Student: A tryptophan stands out on one strand of this site, in a DUF3237 domain-containing protein from Sphingomonadales. I have a 69-residue minibinder to set against it.

The target is: MTPFGQPPLFSLRVLVEAPAALDPASGGPVRLVRITGGTVSGGLSGAILPGGTDWQELGPDGAIGIEARYLLELDSGARVELQSRGLRGAGASGFWSSIWLRTADSAHAALNQAQYLGLGRKLDDCVAIDVFALPQL

The starting binder is: MDPDSPNLVPRVIRLRFSDGRERRVIAVYDPETGELVLLLAKDRRGRIVFIGRVDPEDARRAREELARL

Predicted starting complex, target first:
Amino acid sequence: MTPFGQPPLFSLRVLVEAPAALDPASGGPVRLVRITGGTVSGGLSGAILPGGTDWQELGPDGAIGIEARYLLELDSGARVELQSRGLRGAGASGFWSSIWLRTADSAHAALNQAQYLGLGRKLDDCVAIDVFALPQL
Amino acid sequence: MDPDSPNLVPRVIRLRFSDGRERRVIAVYDPETGELVLLLAKDRRGRIVFIGRVDPEDARRAREELARL
């Protein structure tokens, strides 16, 4: 039994706009991807609020550094801040990210204590991310 | 059955890096092949972050520690 032999704790479908690069001609070295919405399903259920960002760094080999921050609004109305840092290898269809959550909602206070690993894939109209628990250090 | 799922396992190990530092890290690896996919550690603020470039000797030591599990 492994964390990856089980369903993810929750999944995200992140709606994004096309990247806006610092240098439009080259598409780099940094670009902003705006988050316009999306869904959360599984152990957390709700929506992704618009207004978040993913600041991406284009590396010399085509690798893409990912640094995202956005809010979730769960079905209860509770809000959860999500921060993510990851790397997509050159030519890769998927990426890994380290995910941190923070909430002021007392019913979800345990989220502030846990650490998560995201497995993401870029789809045609969203970024799909499956989120798994990491063991405590 | 999910034929596309990786069979990876996260494990906490104690690793002495080639620079002399000893840290508890999370190793994500394939237990069937022994392939090390990721190393993660806490940064100064307590957040789990990827160890970006893994020295080949550090990767070898991590695989040795995982083999003891």

Tutor: That is target Trp96, which meets binder Leu8, Leu38 and Phe50. Nearby lie the target's Phe4 and its nonpolar tail of Leu134, Pro135 and Leu137, while the binder's fourth strand runs beside target Ser98 and Trp100. Every structure here is computed, and every verdict on binding is derived from those models, with nothing measured. Each round makes its swaps in the current lead, initially the starting binder.

Student: Is the variant with P10F and A41K going to bind the target worse?

Tutor: No, it is predicted to bind better, and it becomes the current lead. Pro10, on the binder's first strand, rests against target Phe4 and Pro135. Phenylalanine keeps those contacts and also reaches target Leu117 and Leu134, plausibly filling a nonpolar hollow. Binder position 41 only grazes target Leu137 either way, though this round cannot separate the two swaps.

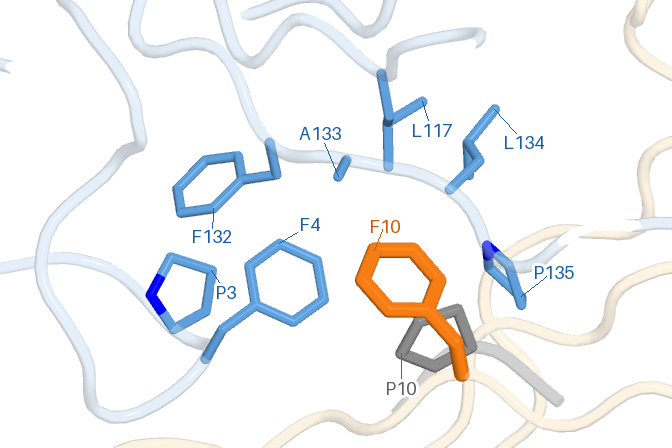
P10F, with the old side chain gray, the new one orange, and target residues including Phe4, Leu117, Leu134 and Pro135 blue. Throughout, dashed lines are the polar contacts of just the one model drawn; a bond that most other predictions lack is treated as absent in the text.

Student: Would L38M with I48L tighten or loosen the grip on the target?

Tutor: Loosen it sharply, by prediction. In the current lead, binder Leu38 on the third strand sits against target Trp96 and Leu117, and binder Ile48 on the fourth meets target Gln115, Leu134 and Leu137. Both replacements are nonpolar, yet no reliable binding arrangement emerges. Shape may matter at one or both positions.

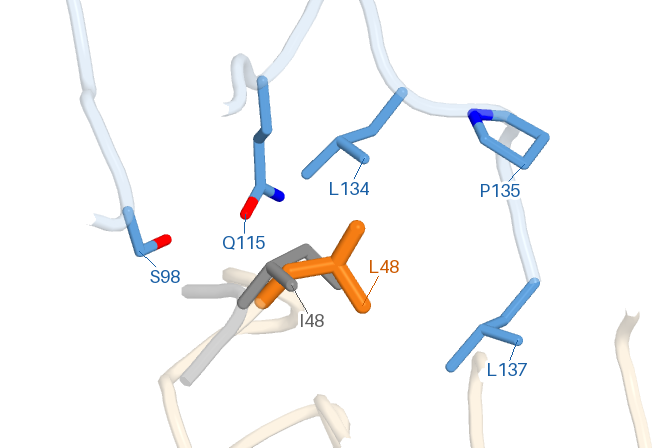
I48L beside target Gln115, Leu134 and Leu137.

Student: Would ordering I48G give me a better binder than I have now?

Tutor: No, the model expects a worse binder. Glycine has no side chain to lay against the target's tail. The backbone hydrogen bond to target Ser98 passes from binder position 48 to Val49, and binder Ile51 picks up target Trp96 and Ser97. That rearrangement apparently cannot repay the lost packing.

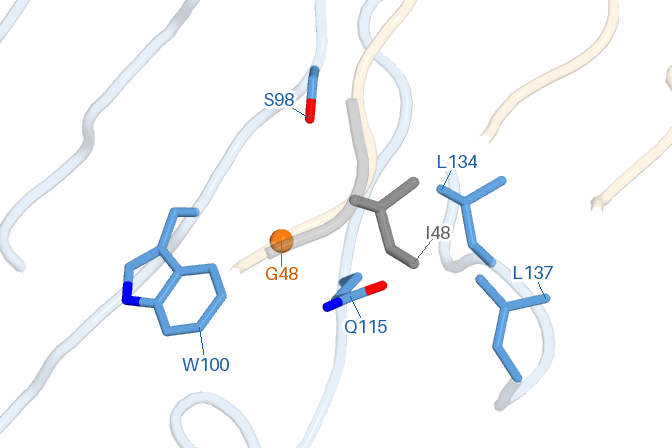
I48G near target Ser98, Trp100, Gln115 and Leu137.

Student: How would you describe the impact of L38S and K42E on binding?

Tutor: Strongly negative, the prediction says. Binder Ser38 loses leucine's hold on target Trp96 and Leu117. Binder Lys42 hydrogen-bonds to the backbone of target Leu137, whereas glutamate hardly reaches it and may be repelled by the chain's terminal carboxylate. The binder shifts, pulling its Leu8 off target Pro3 and Phe4. Either swap could be responsible.

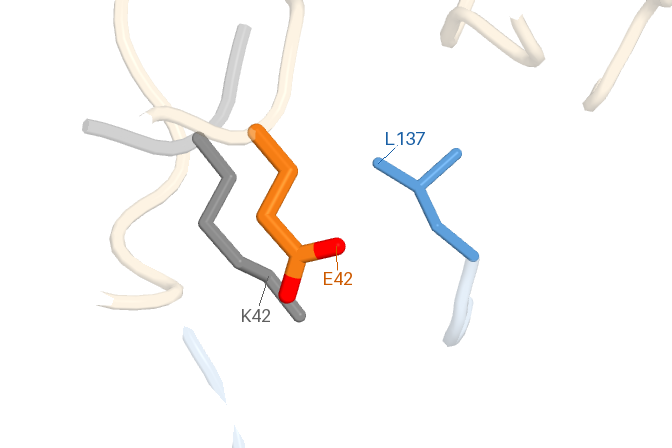
K42E beside target Leu137.

Student: I need a binder at least as good as the current lead. Does F10P clear that bar?

Tutor: No, it is predicted to fall far short. Restoring proline removes the ring that spans target Phe4, Leu117, Leu134 and Pro135, and the model cannot place the binder with confidence. Binder Lys41 is still present, which points to phenylalanine as the source of the first round's gain.

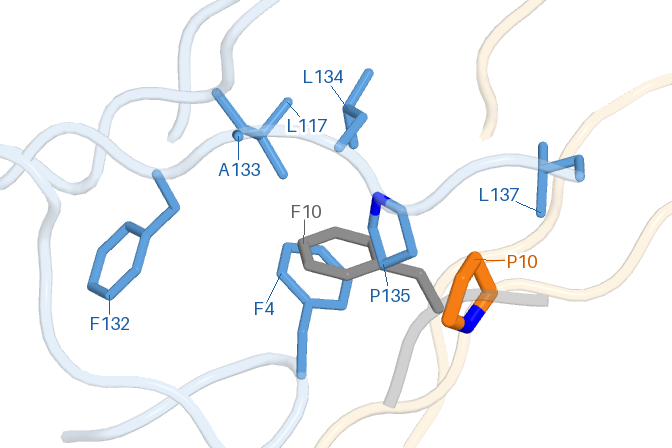
F10P among target Phe4, Leu117, Leu134 and Pro135.

Student: Is binding lower or higher after L8Q and F10E?

Tutor: Much lower, as computed, with no dependable docking. Binder Leu8, in a loop, nestles against target Pro3, Phe4 and Trp96, close to binder Phe10. The swaps bring an amide and a charge to this greasy patch, where shedding water is probably costly for both.

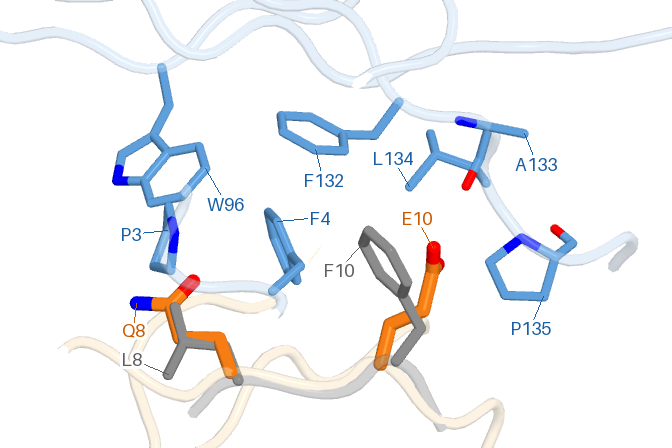
F10E and L8Q, laid onto the earlier design's pose, near target Pro3, Phe4, Trp96 and Leu134.

Student: Is the variant with K41A, V49S and G52D going to bind worse?

Tutor: No, better in the prediction, so all three swaps enter the current lead. Binder Val49 only brushes target Ser98 and Trp100, and binder Gly52, in the loop after it, makes no lasting contact. Now Ser49 hydrogen-bonds to target Arg85 and Asp52 forms a salt bridge with it. Binder Ile48 also trades its backbone bond to target Ser98 for one to Trp100, while binder position 41 stays marginal. Giving the arginine polar partners is a likely explanation, but no single swap can take the credit.

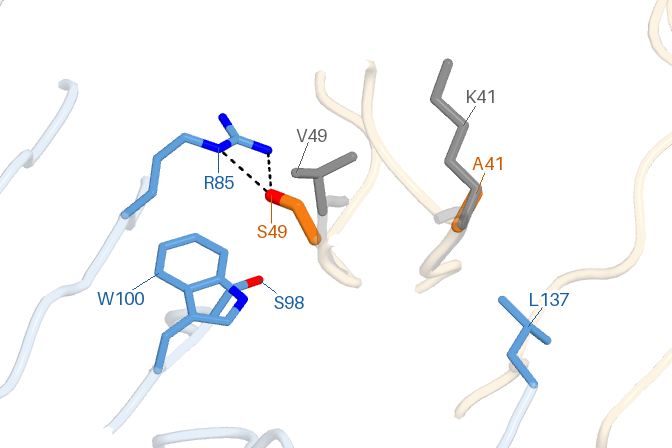
V49S and K41A with target Arg85, Ser98, Trp100 and Leu137.

Student: Would F10K tighten or loosen the grip?

Tutor: Loosen it greatly, according to the model, which finds no convincing fit. Lysine has a long carbon chain, but it ends in a charge and lacks a flat ring. The hollow between target Phe4 and Leu134 seems to suit neither charge nor a small proline.

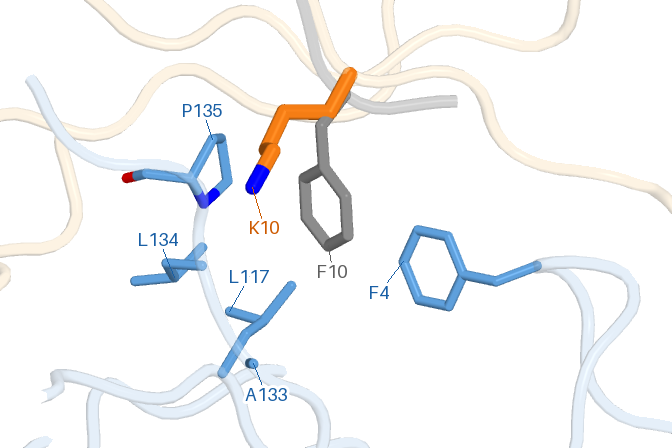
F10K, laid onto the earlier design's pose, near target Phe4, Leu117, Leu134 and Pro135.

Student: Would ordering V28I with I48S give me a better binder?

Tutor: No, a far worse one is expected. Binder position 28, on the second strand, touches target Phe4 with either side chain. Binder Ser48 keeps the backbone bonds to target Trp100 and Gln115 and adds a side-chain bond to Gln115, but loses target Leu134 and Leu137. Binder Leu38 and Leu40 lose packing too. I suspect the serine, although it is not tested alone.

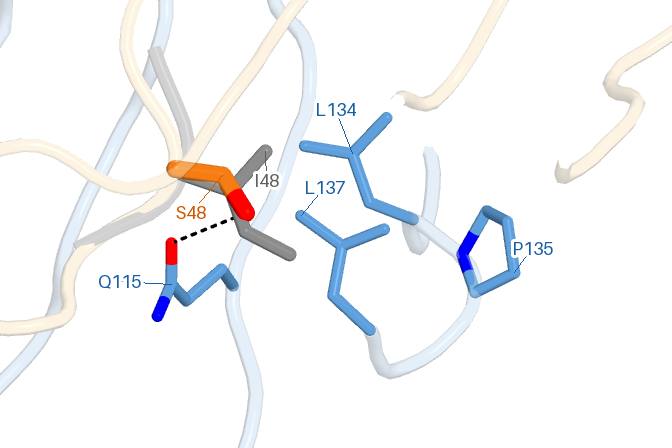
I48S beside target Gln115, Leu134 and Leu137.

Student: How would you describe the impact of M1P?

Tutor: Negative, on the prediction. The binder's Met1 lies against target Trp96 at this stage, and proline makes no stable contact. Farther off, binder Ser49 and Phe50 lose their hydrogen bonds to target Arg85. The contacts do not show why a swap at the chain's tip reaches that far.

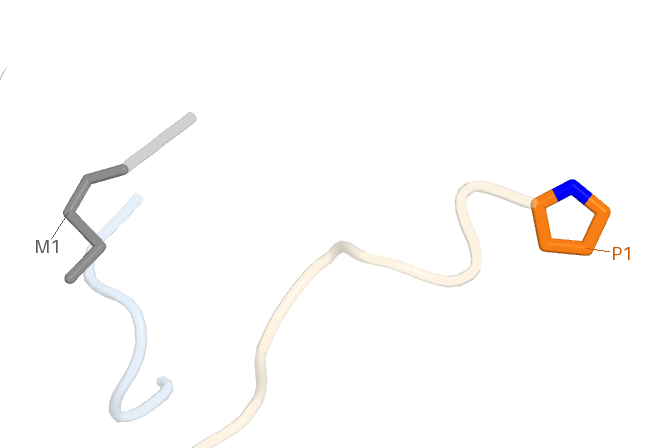
M1P, with the old binder laid onto the new pose and no target residue close enough to draw.

Student: Does F50Q at least match the current lead?

Tutor: Yes, it is predicted to surpass it, and takes over as the current lead. Binder Phe50 lies over target Arg85, Gly86, Leu87 and Ser97. Glutamine keeps the backbone bonds to target Arg85 and Ser98, and its amide bonds to the backbone of target Trp96 and Ser98 and to the Ser98 side chain. Binder Asp52 and Arg53 settle against target Leu87, while binder Met1 leaves Trp96. This spot appears to offer polar groups that a phenyl ring cannot satisfy.

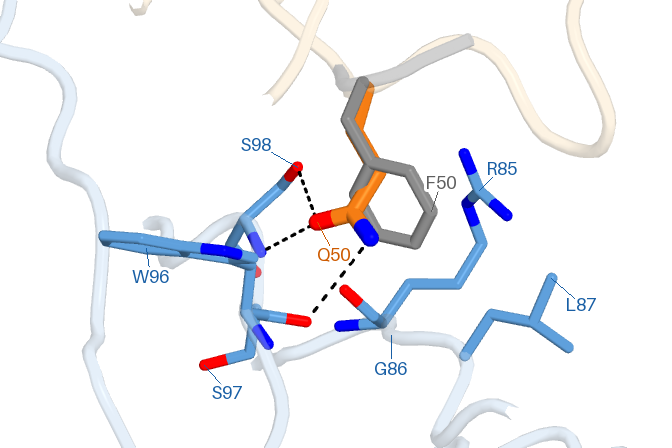
F50Q among target Arg85, Leu87, Trp96, Ser97 and Ser98.

Student: Is binding lower or higher after Q50Y?

Tutor: Lower, in the model. Tyrosine puts a ring back over target Arg85, Gly86 and Leu87 and hydrogen-bonds to the Gly86 backbone, but glutamine's side-chain bonds disappear. Binder Asp52 and Arg53 leave target Leu87, and Arg53 loses a salt bridge with target Asp61. Both aromatics trail glutamine, perhaps because their bulk keeps that binder loop away.

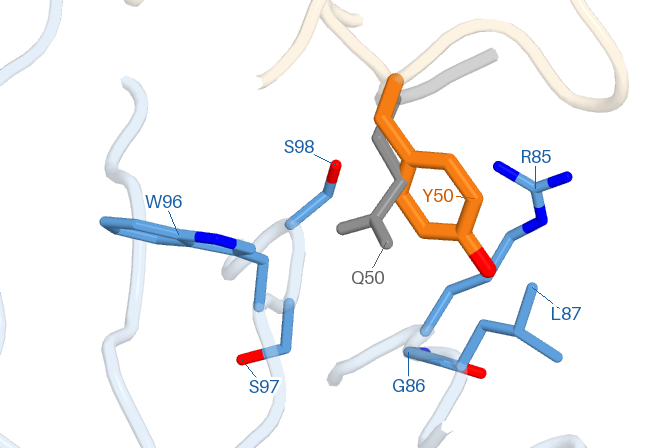
Q50Y among target Arg85, Gly86, Leu87 and Ser98.

Student: Is the variant with M1S, K42R and R47T going to bind worse?

Tutor: Yes, far worse by prediction. Binder position 1 is off the target either way, and binder Arg42 touches target Leu137 as lysine does. The clearest local change is on the binder's fourth strand, where Arg47 lies against target Trp100 and the short threonine merely skims target Gln115. Binder Ser49 also loses its bond to target Arg85. Losing the tryptophan contact may matter most, but the swaps come as a set.

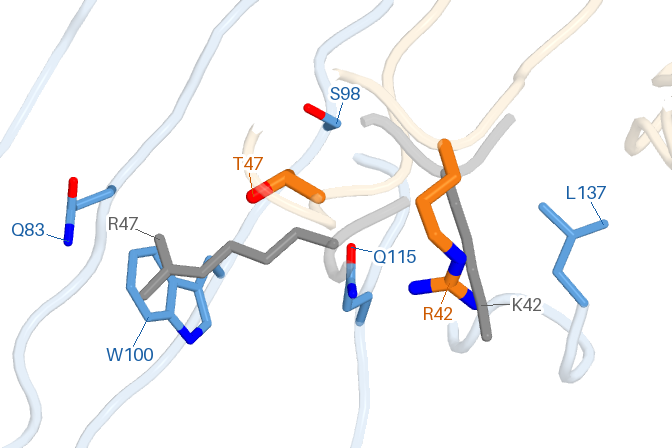
R47T and K42R with target Trp100, Gln115 and Leu137.

Student: Would R53M tighten or loosen the grip?

Tutor: The model expects it to loosen. Binder Arg53 pairs with target Asp61 and leans on target Leu87, and uncharged methionine holds neither. Binder Ser49, Gln50 and Asp52 also lose their bonds to target Arg85, despite new bonds from binder Gly46 and Arg47 to target Gln115 and Gln83. The salt bridge may steady this whole edge.

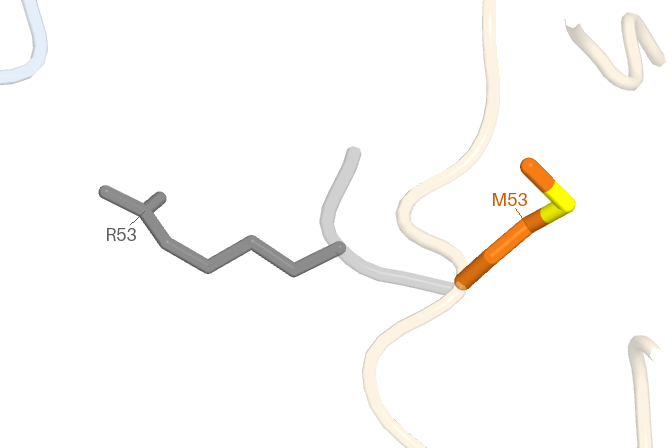
R53M, with the old binder laid onto the new pose and no target residue near enough to draw.

Student: Would ordering I48D give me a better binder?

Tutor: No, a much worse one, going by the prediction. Aspartate gives up the packing on target Leu134 and Leu137 and the backbone bonds to target Trp100 and Gln115. A carboxylate beside those leucines is probably unfavorable, though the contacts do not explain why glycine costs less in its round.

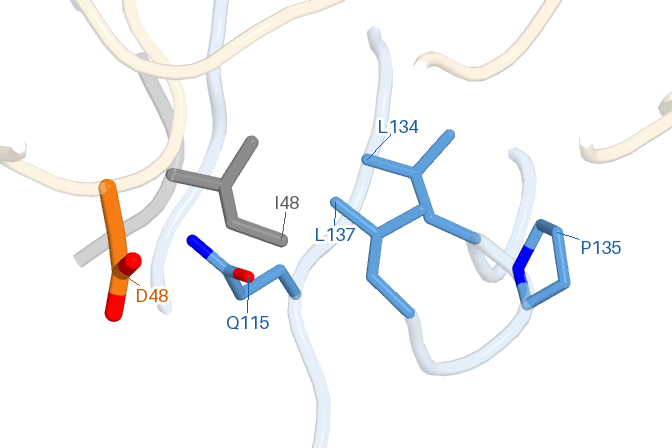
I48D beside target Gln115, Leu134 and Leu137.

Student: How would you describe the impact of R47E?

Tutor: Negative, as modelled. Glutamate still touches target Trp100 and even hydrogen-bonds to it, but binder Ile48 loses its backbone bond to that residue. Arginine's long, positive side chain may suit the aromatic ring better and keep the strand aligned.

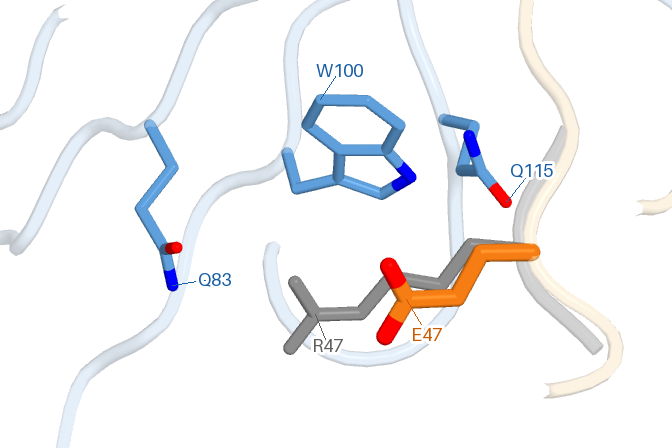
R47E near target Gln83, Trp100 and Gln115.

Student: Does N7F with L38F at least match the current lead?

Tutor: No, it is predicted to fall well short, with no trustworthy placement on the target. Binder Asn7 only grazes target Pro3, whereas binder Leu38 fits against target Trp96 and Leu117. A ring may crowd that space, but the effect of binder Phe7 cannot be separated out.

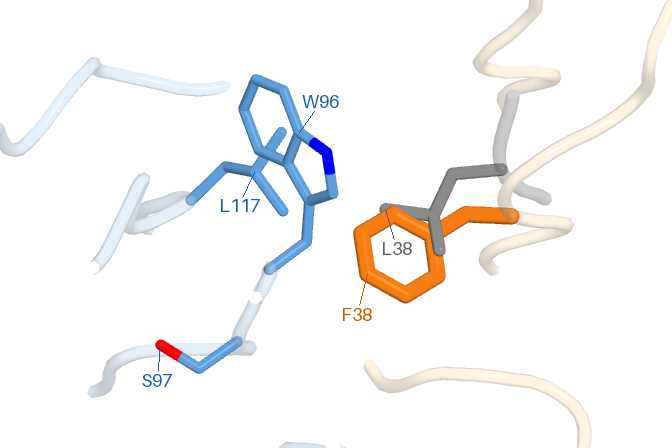
L38F beside target Trp96, Ser97 and Leu117.

Student: Is binding lower or higher after M1T, P6A and L8Q?

Tutor: Lower, as computed. Binder position 1 stays clear of the target, and binder Ala6 picks up the target's own Met1. Binder Gln8 keeps target Phe4 but loses leucine's packing on target Pro3 and Trp96, and its backbone bond moves from Pro3 to Phe4. Poorer nonpolar cover is a plausible cause, though the other swaps may contribute.

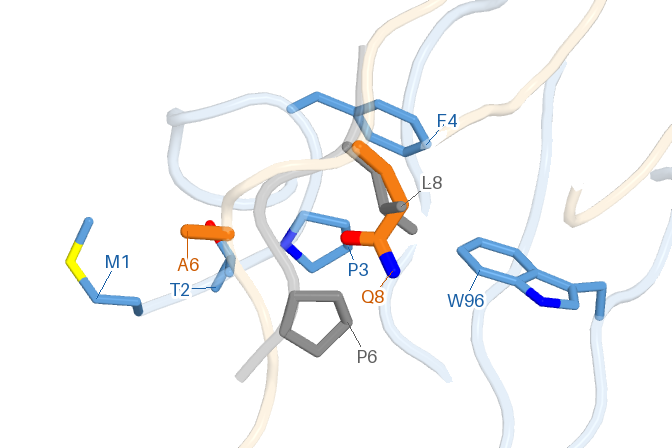
L8Q and P6A near target Met1, Pro3, Phe4 and Trp96.

Student: Is the variant with I26T and A41E going to bind worse?

Tutor: Yes, much worse in the prediction, which settles on no credible complex. Ile26, on the binder's second strand, lies against target Leu134, Pro135 and Leu137, and threonine is smaller and more polar. Binder Glu41 adds a negative charge near the target's chain end. Either could unsettle the hold on the tail.

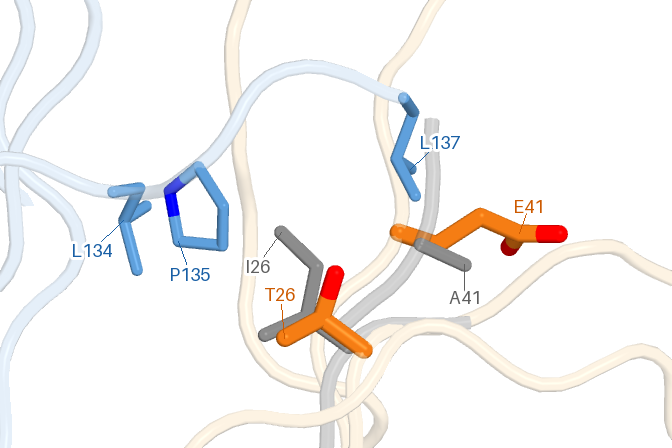
I26T and A41E, laid onto the earlier design's pose, near target Leu134, Pro135 and Leu137.

Student: Which design comes out best overall?

Tutor: The one carrying P10F, V49S, F50Q and G52D, with position 41 back to alanine. It is predicted to bind far better than the start, with a confidently modelled interface.

Its sequence is: MDPDSPNLVFRVIRLRFSDGRERRVIAVYDPETGELVLLLAKDRRGRISQIDRVDPEDARRAREELARL

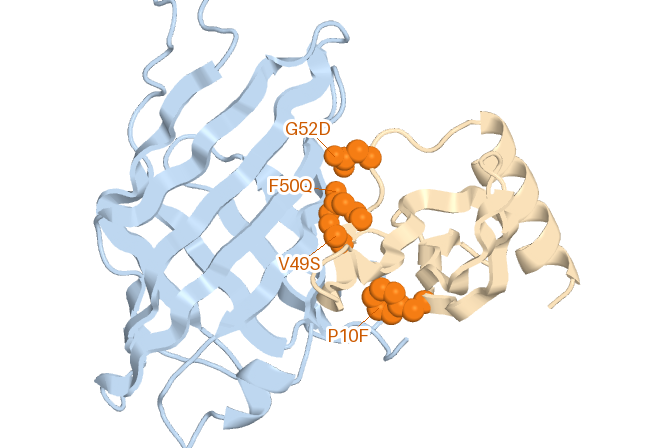
The final complex, with the target pale blue, the binder pale orange, and side chains that differ from the start as orange spheres.

Student: So what does this target want from a binder?

Tutor: The predictions favor a closely fitted nonpolar patch beside a polar edge. In the patch, binder Phe10 supplies a ring among target Phe4, Leu117, Leu134 and Pro135, and binder Ile48 a branched side chain against the target's tail. Binder Leu8 and Leu38 on target Trp96, and binder Ile26 on the tail, also look worth keeping, although they are only ever changed alongside other positions.

Along the edge, the models favor binder Arg47 against target Trp100, an amide at binder position 50 for target Trp96 and Ser98, and a positive charge at binder position 53 for target Asp61. Binder Ser49 and Asp52 together give target Arg85 a hydroxyl and a carboxylate.

They disfavor charged, polar or undersized side chains in the patch, aromatic rings at binder position 50, and an acid at 47. Even nonpolar replacements in the patch call for caution, since the variants that alter Leu38 that way lose their predicted fit.